Target, a BlaI/MecI/CopY family transcriptional regulator from Gemmiger formicilis: MENTRPFHITKAEDQIMNILWSVKEPLSQQQIVMVASDSGEMTFKERSIFTLLNGLMDKGMVQEAGFVRSGKTYARTFQPTMTRPEWYANAVYNSLDGKEANEFLHILRRLLKEEPTE

Starting binder, a nanobody: EVQLQASGGGLVQAGGSLRLSCAASGSIVSINAVAWYRQSPGKERELVAKSGPDRTYYADSVKGRFTISNDAAKNTVDLQMNSLKPEDTAVYYCNAIMLYKSGGKIYLANVWGQGTQVTVSS

A model of the two together, with the target as the first chain:
Amino acid sequence: MENTRPFHITKAEDQIMNILWSVKEPLSQQQIVMVASDSGEMTFKERSIFTLLNGLMDKGMVQEAGFVRSGKTYARTFQPTMTRPEWYANAVYNSLDGKEANEFLHILRRLLKEEPTE
Amino acid sequence: EVQLQASGGGLVQAGGSLRLSCAASGSIVSINAVAWYRQSPGKERELVAKSGPDRTYYADSVKGRFTISNDAAKNTVDLQMNSLKPEDTAVYYCNAIMLYKSGGKIYLANVWGQGTQVTVSS
Repeated sequence: MENTRPFHITKAEDQIMNILWSVKEPLSQQQIVMVASDSGEMTFKERSIFTLLNGLMDKGMVQEAGFVRSGKTYARTFQPTMTRPEWYANAVYNSLDGKEANEFLHILRRLLKEEPTE
Repeated sequence: EVQLQASGGGLVQAGGSLRLSCAASGSIVSINAVAWYRQSPGKERELVAKSGPDRTYYADSVKGRFTISNDAAKNTVDLQMNSLKPEDTAVYYCNAIMLYKSGGKIYLANVWGQGTQVTVSS
């Protein structure tokens, strides 16, 4: 049994995941860096992207999704292994006991009733 | 705590079909992402098909001929291979990202099956 905390990621990993969740298509390392850089709030150094993606793949949060052409070569693309709501649901399940999880759901439903729905 | 076991390989004539299956076992909650890779002698392992939450990918060389699927009720990951060609000859490996329960918590596992040989004769 691993001794790591399940569903725990760093700030840099979180930024990468939110980029991948937001664009709805697989991205190459360079494309991820470009989106992060364009946000004006890049939380990791460009040179770290390879290590960060490998870590996310080792955790099972990211997978290879194919290749895109990059000049005369090909670049790997990456995508999430689960949706953003699925990830958060598992994180909440692991972090809260049963009573707290039920209270969480009640509060969330109340907040959603106070928002305009689509 | 979770394992994958691949099966379904074998020898087939060009133009034929095979269905590869990869059975997951253990304390599985869900299978979130599935993939099949292959490796021919003297070549790098290549991604053949991958299914994630929003998108399914197929390599150009197999698109239209291969179909990836999973069956949550049976905990299996399948690759249906039709119109097989000699260049499809390879060892095929399944991979799955799975959620499992242990000690009251949910964990994420990136699991690989053993390879299964597919040989397509002309």

The site spans a target strand (Q63 to G66), the stretch P80 to T83, loops carrying P6, F7, K24 to P26, G60 and M61, and a helix bearing E86, Y93 and N94. The binder's CDR1 meets target T81 and E86, its CDR2 lies along the strand and nearby loops, and its CDR3 reaches from target G60 across F7 to the helix.

All structures and outcomes here are model predictions, untested by experiment. Numbering is sequential along each chain, not by an antibody scheme. Residues are the binder's unless marked as the target's.

## Candidate 1

How does K50->R + P53->I, both in CDR2, compare with the start?

Result: Predicted binding is much stronger, and this becomes the running best. R50 keeps lysine's contacts with target Q63 and E64, while I53 covers target T81 and M82, less than proline did. The gain may come from new hydrogen bonds elsewhere: N32 to the target T81 backbone, and framework Y37 to target E64.

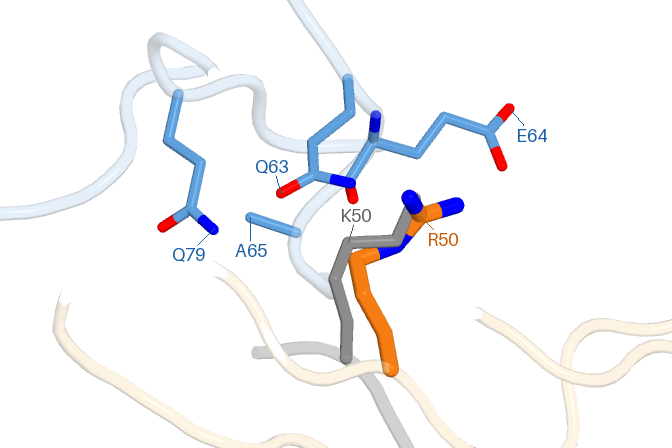
K50->R beside target Q63, E64 and Q79, with the old side chain gray, the new one orange and target residues blue. Throughout, dashed lines are the polar contacts of just the one model drawn; the text follows the consensus of the predictions, so the two can differ.

## Candidate 2

What follows from R50->F + Y107->W, in CDR2 and CDR3?

Result: The pair is predicted to boost binding and joins the running best. F50 gives up the hydrogen bond to the target E64 backbone but lies against target E64, A65 and Q79. W107 adds target T4 to tyrosine's P6 contact. Broader nonpolar coverage at either position could explain the gain.

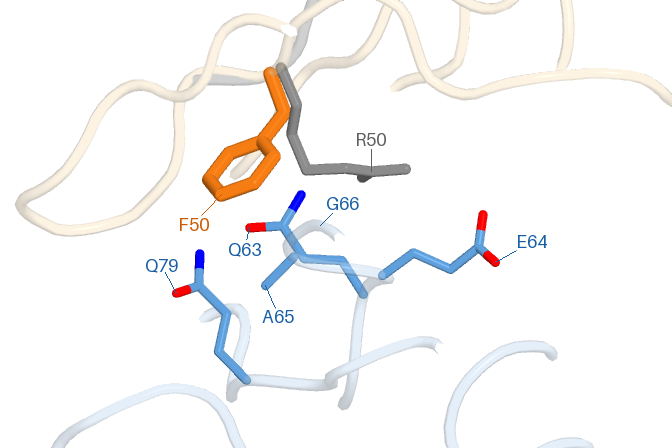
R50->F beside target E64, A65 and Q79.

## Candidate 3

How does L99->Y + I106->F in CDR3 fare?

Result: Predicted binding is weaker, so both are dropped. Y99 keeps leucine's contact with target F7 and adds a hydrogen bond to target N90, but F106 loses isoleucine's contact with F7. Two rings may fit this patch less well than two aliphatic chains.

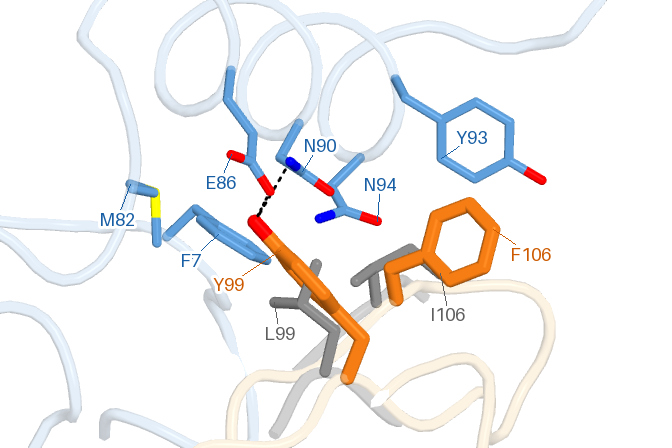
I106->F + L99->Y near target F7, N90 and Y93.

## Candidate 4

What does A33->G + R55->K do in CDR1 and CDR2?

Result: By the model, it is far less likely to bind, and is discarded. G33 loses alanine's contact with target T81. R55 hydrogen-bonded to target Q79 and the K24 backbone, whereas K55 only grazes the area. Charge alone seems unable to replace arginine's branched set of hydrogen-bond donors.

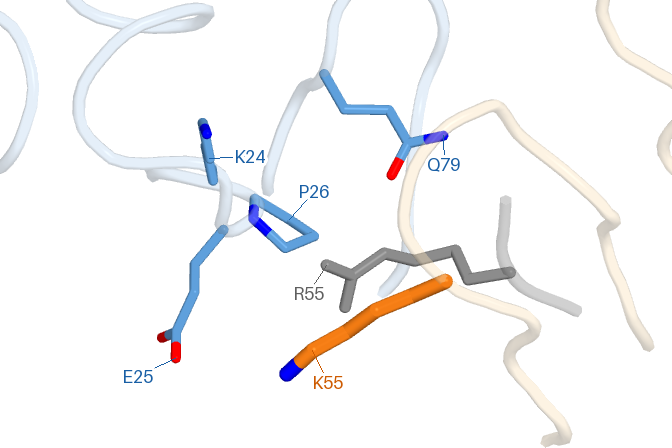
R55->K near target K24, P26 and Q79.

## Candidate 5

How does Y57->D + I97->L, in CDR2 and CDR3, compare?

Result: Predicted binding is far weaker, and the running best stays. Y57 rested on target G66, and I97 on target G60 and T81. The model cannot place this candidate reliably, so its contacts offer no explanation.

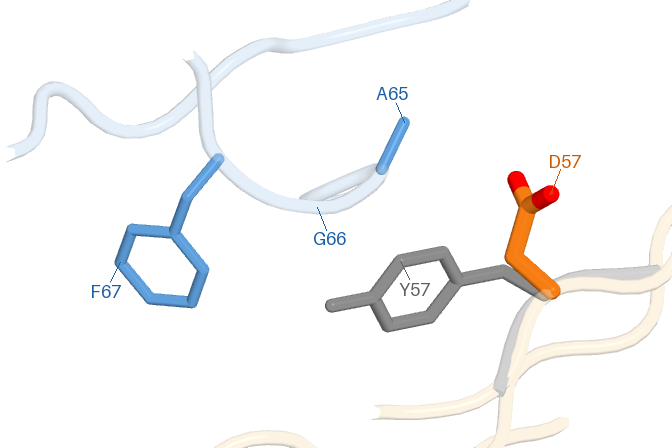
Y57->D, laid onto the earlier design's pose, near target A65, G66 and F67.

## Candidate 6

What happens with G52->R + L108->Q, in CDR2 and CDR3?

Result: These replacements are predicted to diminish binding and are not kept. R52 hydrogen-bonds to target Q79 and the P80 backbone, which glycine did not. Q108 swaps leucine's target M61 contact for F7 and bonds to the target G60 backbone. However, N32 and A33 lose hold of target T81, perhaps because the added bulk shifts the binder.

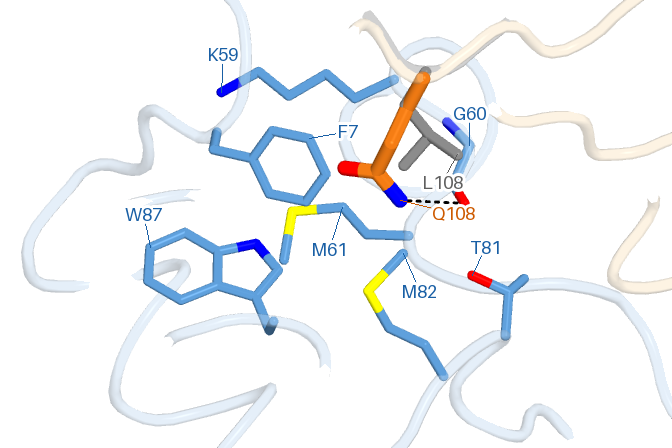
L108->Q among target F7, G60, M61 and M82.

## Candidate 7

What is the effect of K105->W + N110->H in CDR3?

Result: Predicted binding is much weaker, and neither stays. H110 preserves asparagine's hydrogen bond to the target M57 backbone. W105 reaches target R5 but loses lysine's bond to the target N94 backbone, a possible cause, since a helix end often favors a positive partner.

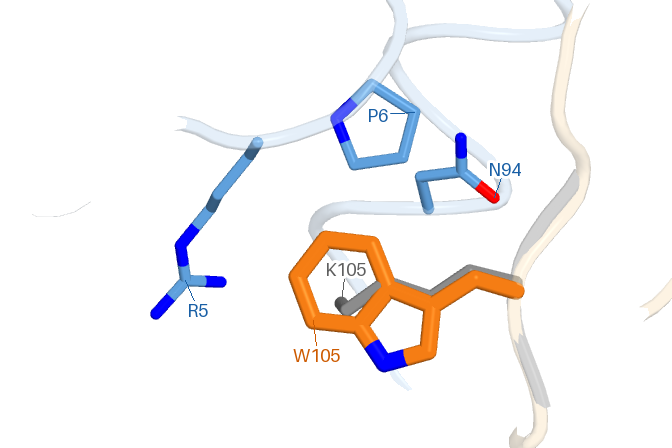
K105->W near target R5, P6 and N94.

## Candidate 8

How does the model judge Y57->S + I106->P?

Result: It is far less likely to bind, and is set aside. S57 loses tyrosine's hold on target G66. P106 still touches target F7 and Y93, but proline has no backbone NH, and the backbone hydrogen bond to target N94 disappears. Either loss could matter.

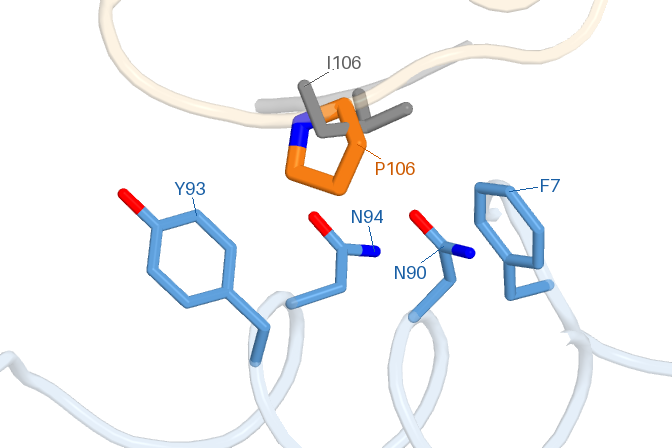
I106->P near target F7, Y93 and N94.

## Candidate 9

What comes of F50->K + R55->Y in CDR2?

Result: The pair is predicted to diminish binding sharply and is dropped. K50 bonds to the target E64 backbone but lacks phenylalanine's packing. Y55 turns to target A65, abandoning arginine's hydrogen bonds to target K24 and Q79. Y37 and Y57 also lose their contacts, suggesting a general loosening along the strand.

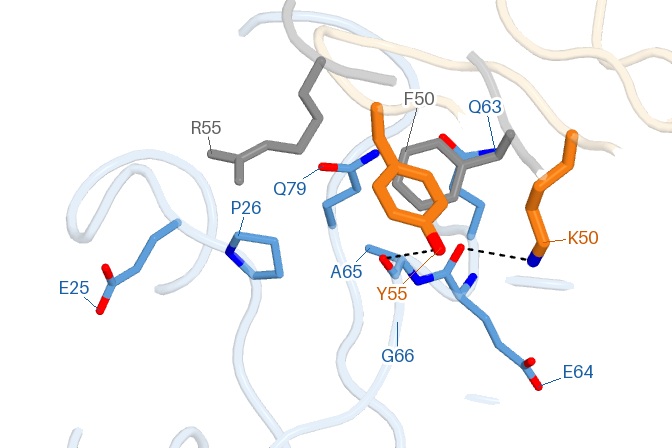
R55->Y + F50->K near target E64, A65 and Q79.

## Candidate 10

Where does I53->L + I97->V, in CDR2 and CDR3, leave the design?

Result: Predicted binding is stronger, giving a new running best. L53 covers target P80 to M82, releasing T83, and V97 keeps the target G60 and T81 contacts with less bulk. The G52 backbone gains a hydrogen bond to target Q79, suggesting a closer fit, though neither replacement can take sole credit.

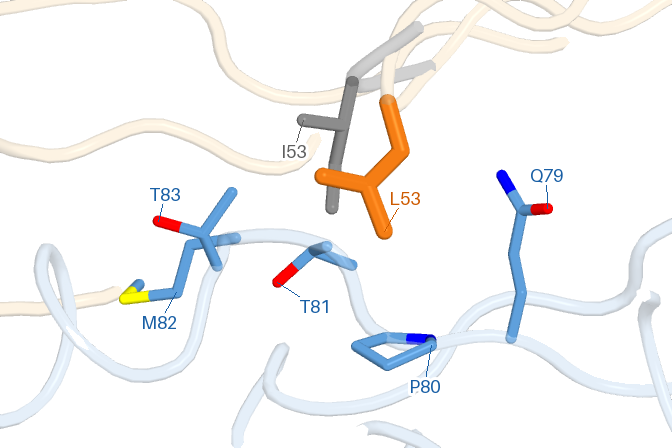
I53->L beside target P80, T81 and M82.

## Candidate 11

What about A33->G + L108->P?

Result: Predicted binding is about the same, so the running best stays. G33 trades target T81 for a backbone hydrogen bond to target Q63. P108 trades target G60, M61 and M82 for F7, and N32 loses its bond to target E86. Glycine's tolerance here suggests that R55->K drove the decline in candidate 4, although the backgrounds differ.

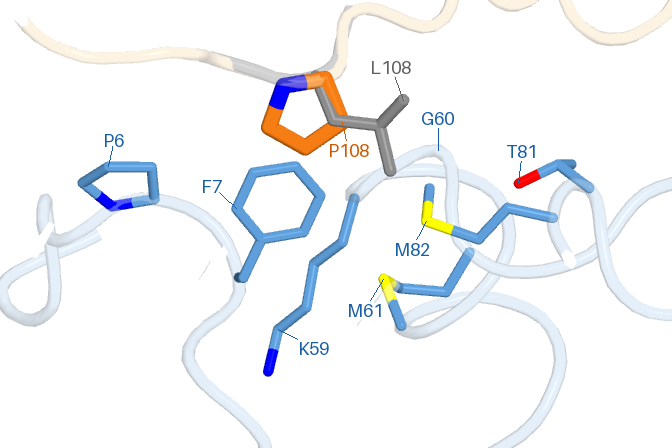
L108->P near target F7, G60, M61 and M82.

## Candidate 12

How does G104->N + L108->F in CDR3 turn out?

Result: By the model, it is less likely to bind, and is not adopted. N104, like glycine, merely brushes the target. F108 adds target F7, K59 and W87 to leucine's contacts, while L99 loses F7. The ring may crowd its neighbor, or the loop may need glycine's flexibility.

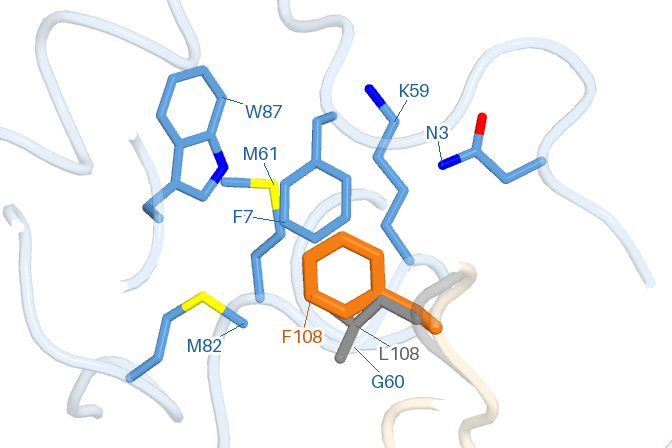
L108->F among target F7, K59, M82 and W87.

## Candidate 13

What does V97->L + W107->L do in CDR3?

Result: Predicted binding is far weaker, and both are discarded. V97 touched target G60 and T81, and W107 target P6, but no dependable pose emerges now. Candidate 5 shared both L97 and this uncertainty, hinting that position 97 prefers a side chain branched next to the backbone.

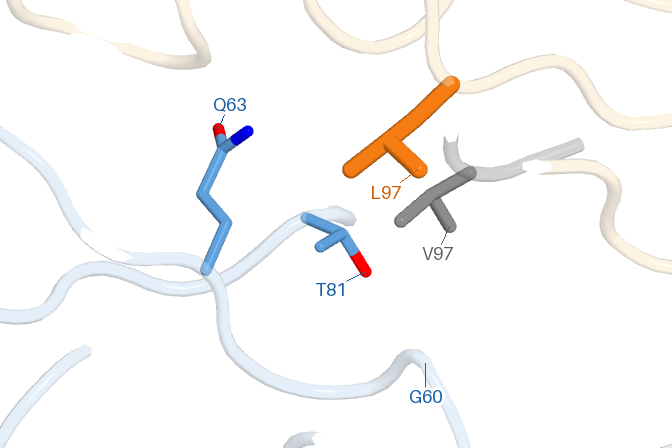
V97->L near target G60, Q63 and T81.

## Candidate 14

How does R55->Y + N110->Y, in CDR2 and CDR3, compare?

Result: It is predicted to diminish binding, so the running best stands. Y55 rests on target P26 and A65 without arginine's hydrogen bonds, and Y110 loses the bond to the target M57 backbone. New framework contacts with target F67 and Q63 apparently do not compensate.

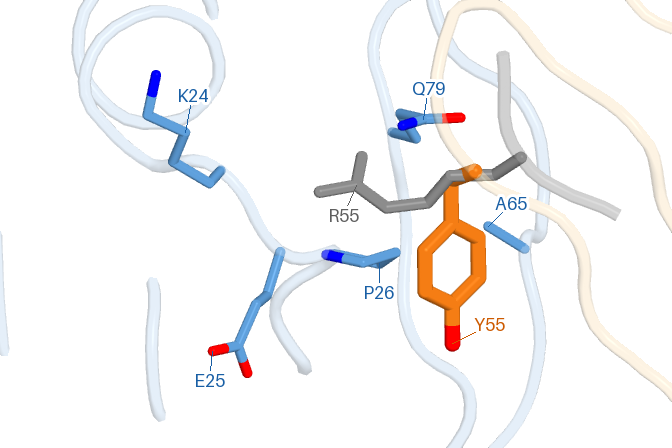
R55->Y near target K24, P26, A65 and Q79.

## Candidate 15

What follows from N32->G + Y57->N, in CDR1 and CDR2?

Result: Predicted binding is weaker, and neither is retained. Glycine cannot reproduce N32's hydrogen bonds to target E86 and the T81 backbone, and N57 no longer rests on target G66. Both positions lose steady contact, so either could be responsible.

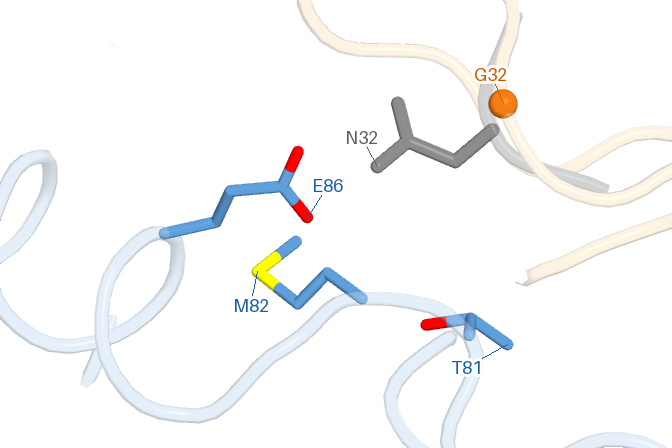
N32->G near target T81, M82 and E86.

## Candidate 16

What is the effect of Y57->F + L108->V?

Result: Predicted binding is essentially unchanged, as is the running best. F57 keeps target G66 and adds F67, suggesting that the ring matters more than tyrosine's hydroxyl. V108 retains target G60 and exchanges M61 and M82 for F7, which L99 releases.

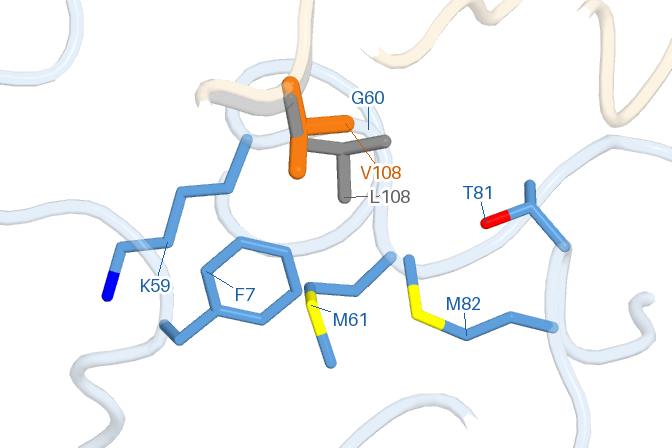
L108->V near target F7, G60, M61 and M82.

## Candidate 17

How does S51->K + Y57->E in CDR2 fare?

Result: The model finds it less likely to bind, and it is dropped. K51, like serine, only skims target Q63. E57 loses target G66, and the hydrogen bonds from G52 and R55 vanish. The ring at 57 may help hold this loop against the target.

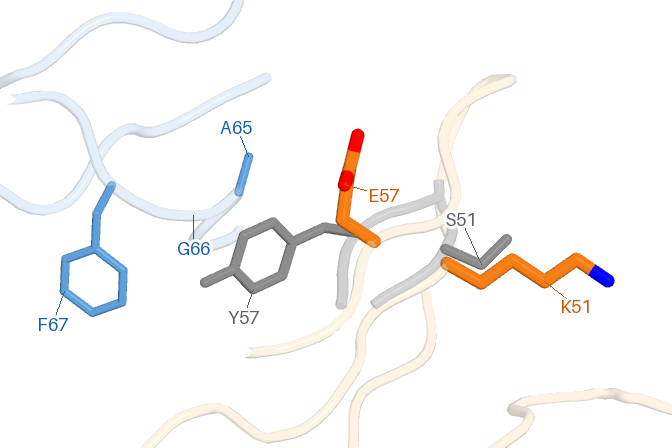
Y57->E + S51->K near target A65, G66 and F67.

## Candidate 18

What happens with F50->L + L108->M?

Result: Predicted binding stays about level, and the running best is kept. L50 retains target Q63 and A65 but not Q79, while M108 exchanges target G60 for F7. N32 and R55 each lose a bond to target backbone, yet these nonpolar substitutes appear adequate.

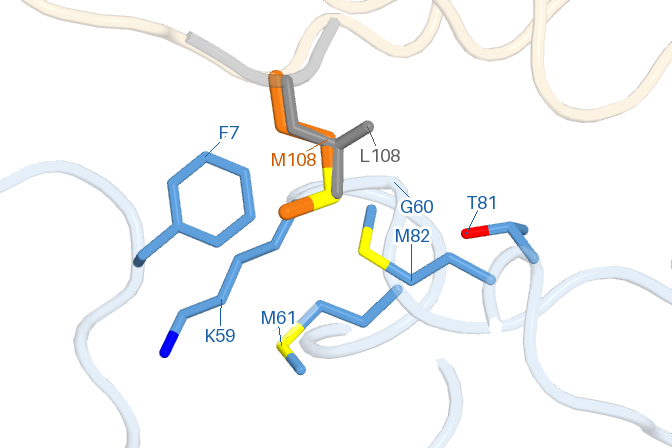
L108->M among target F7, M61 and M82.

## What the predictions favor

Candidate 10 is the overall best, carrying K50->F + P53->L + I97->V + Y107->W relative to the start. Its predicted binding is much stronger than the starting binder's, and its modelled interface is confident.

Final sequence: EVQLQASGGGLVQAGGSLRLSCAASGSIVSINAVAWYRQSPGKERELVAFSGLDRTYYADSVKGRFTISNDAAKNTVDLQMNSLKPEDTAVYYCNAVMLYKSGGKIWLANVWGQGTQVTVSS

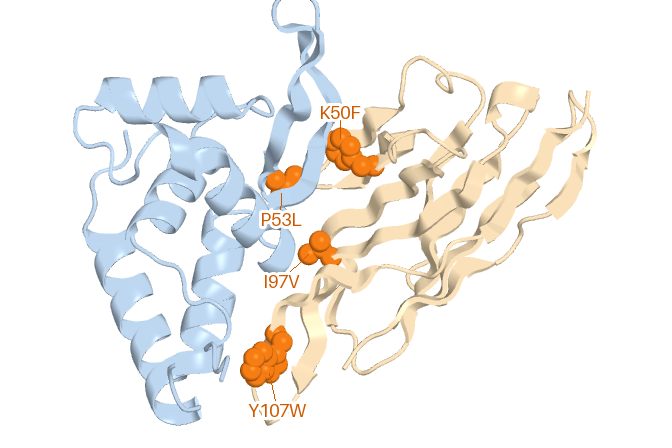
The final complex, target pale blue and binder pale orange, with side chains that differ from the start as orange spheres.

Because replacements came in pairs, preferences at single positions are inferences. The predictions favor nonpolar coverage of the target strand: phenylalanine or leucine at 50 against target Q63 and A65, and an aromatic ring at 57 over target G66. Around target T81, they favor leucine at 53 and valine at 97. Near target F7 and P6, they favor L99, I106 and W107. Position 108 is more forgiving, accepting leucine, methionine, valine or proline.

The favored polar anchors are N32 to target T81 and E86, R55 to target K24 and Q79, K105 and the backbone of 106 to target N94, and N110 to target M57.

The predictions argue against leucine at 97, polar or acidic replacements for the ring at 57, giving up arginine at 55, and proline at 106. They also caution against bulk added simply to touch more of the target, since extra contacts repeatedly accompany weaker predicted binding when existing ones are lost.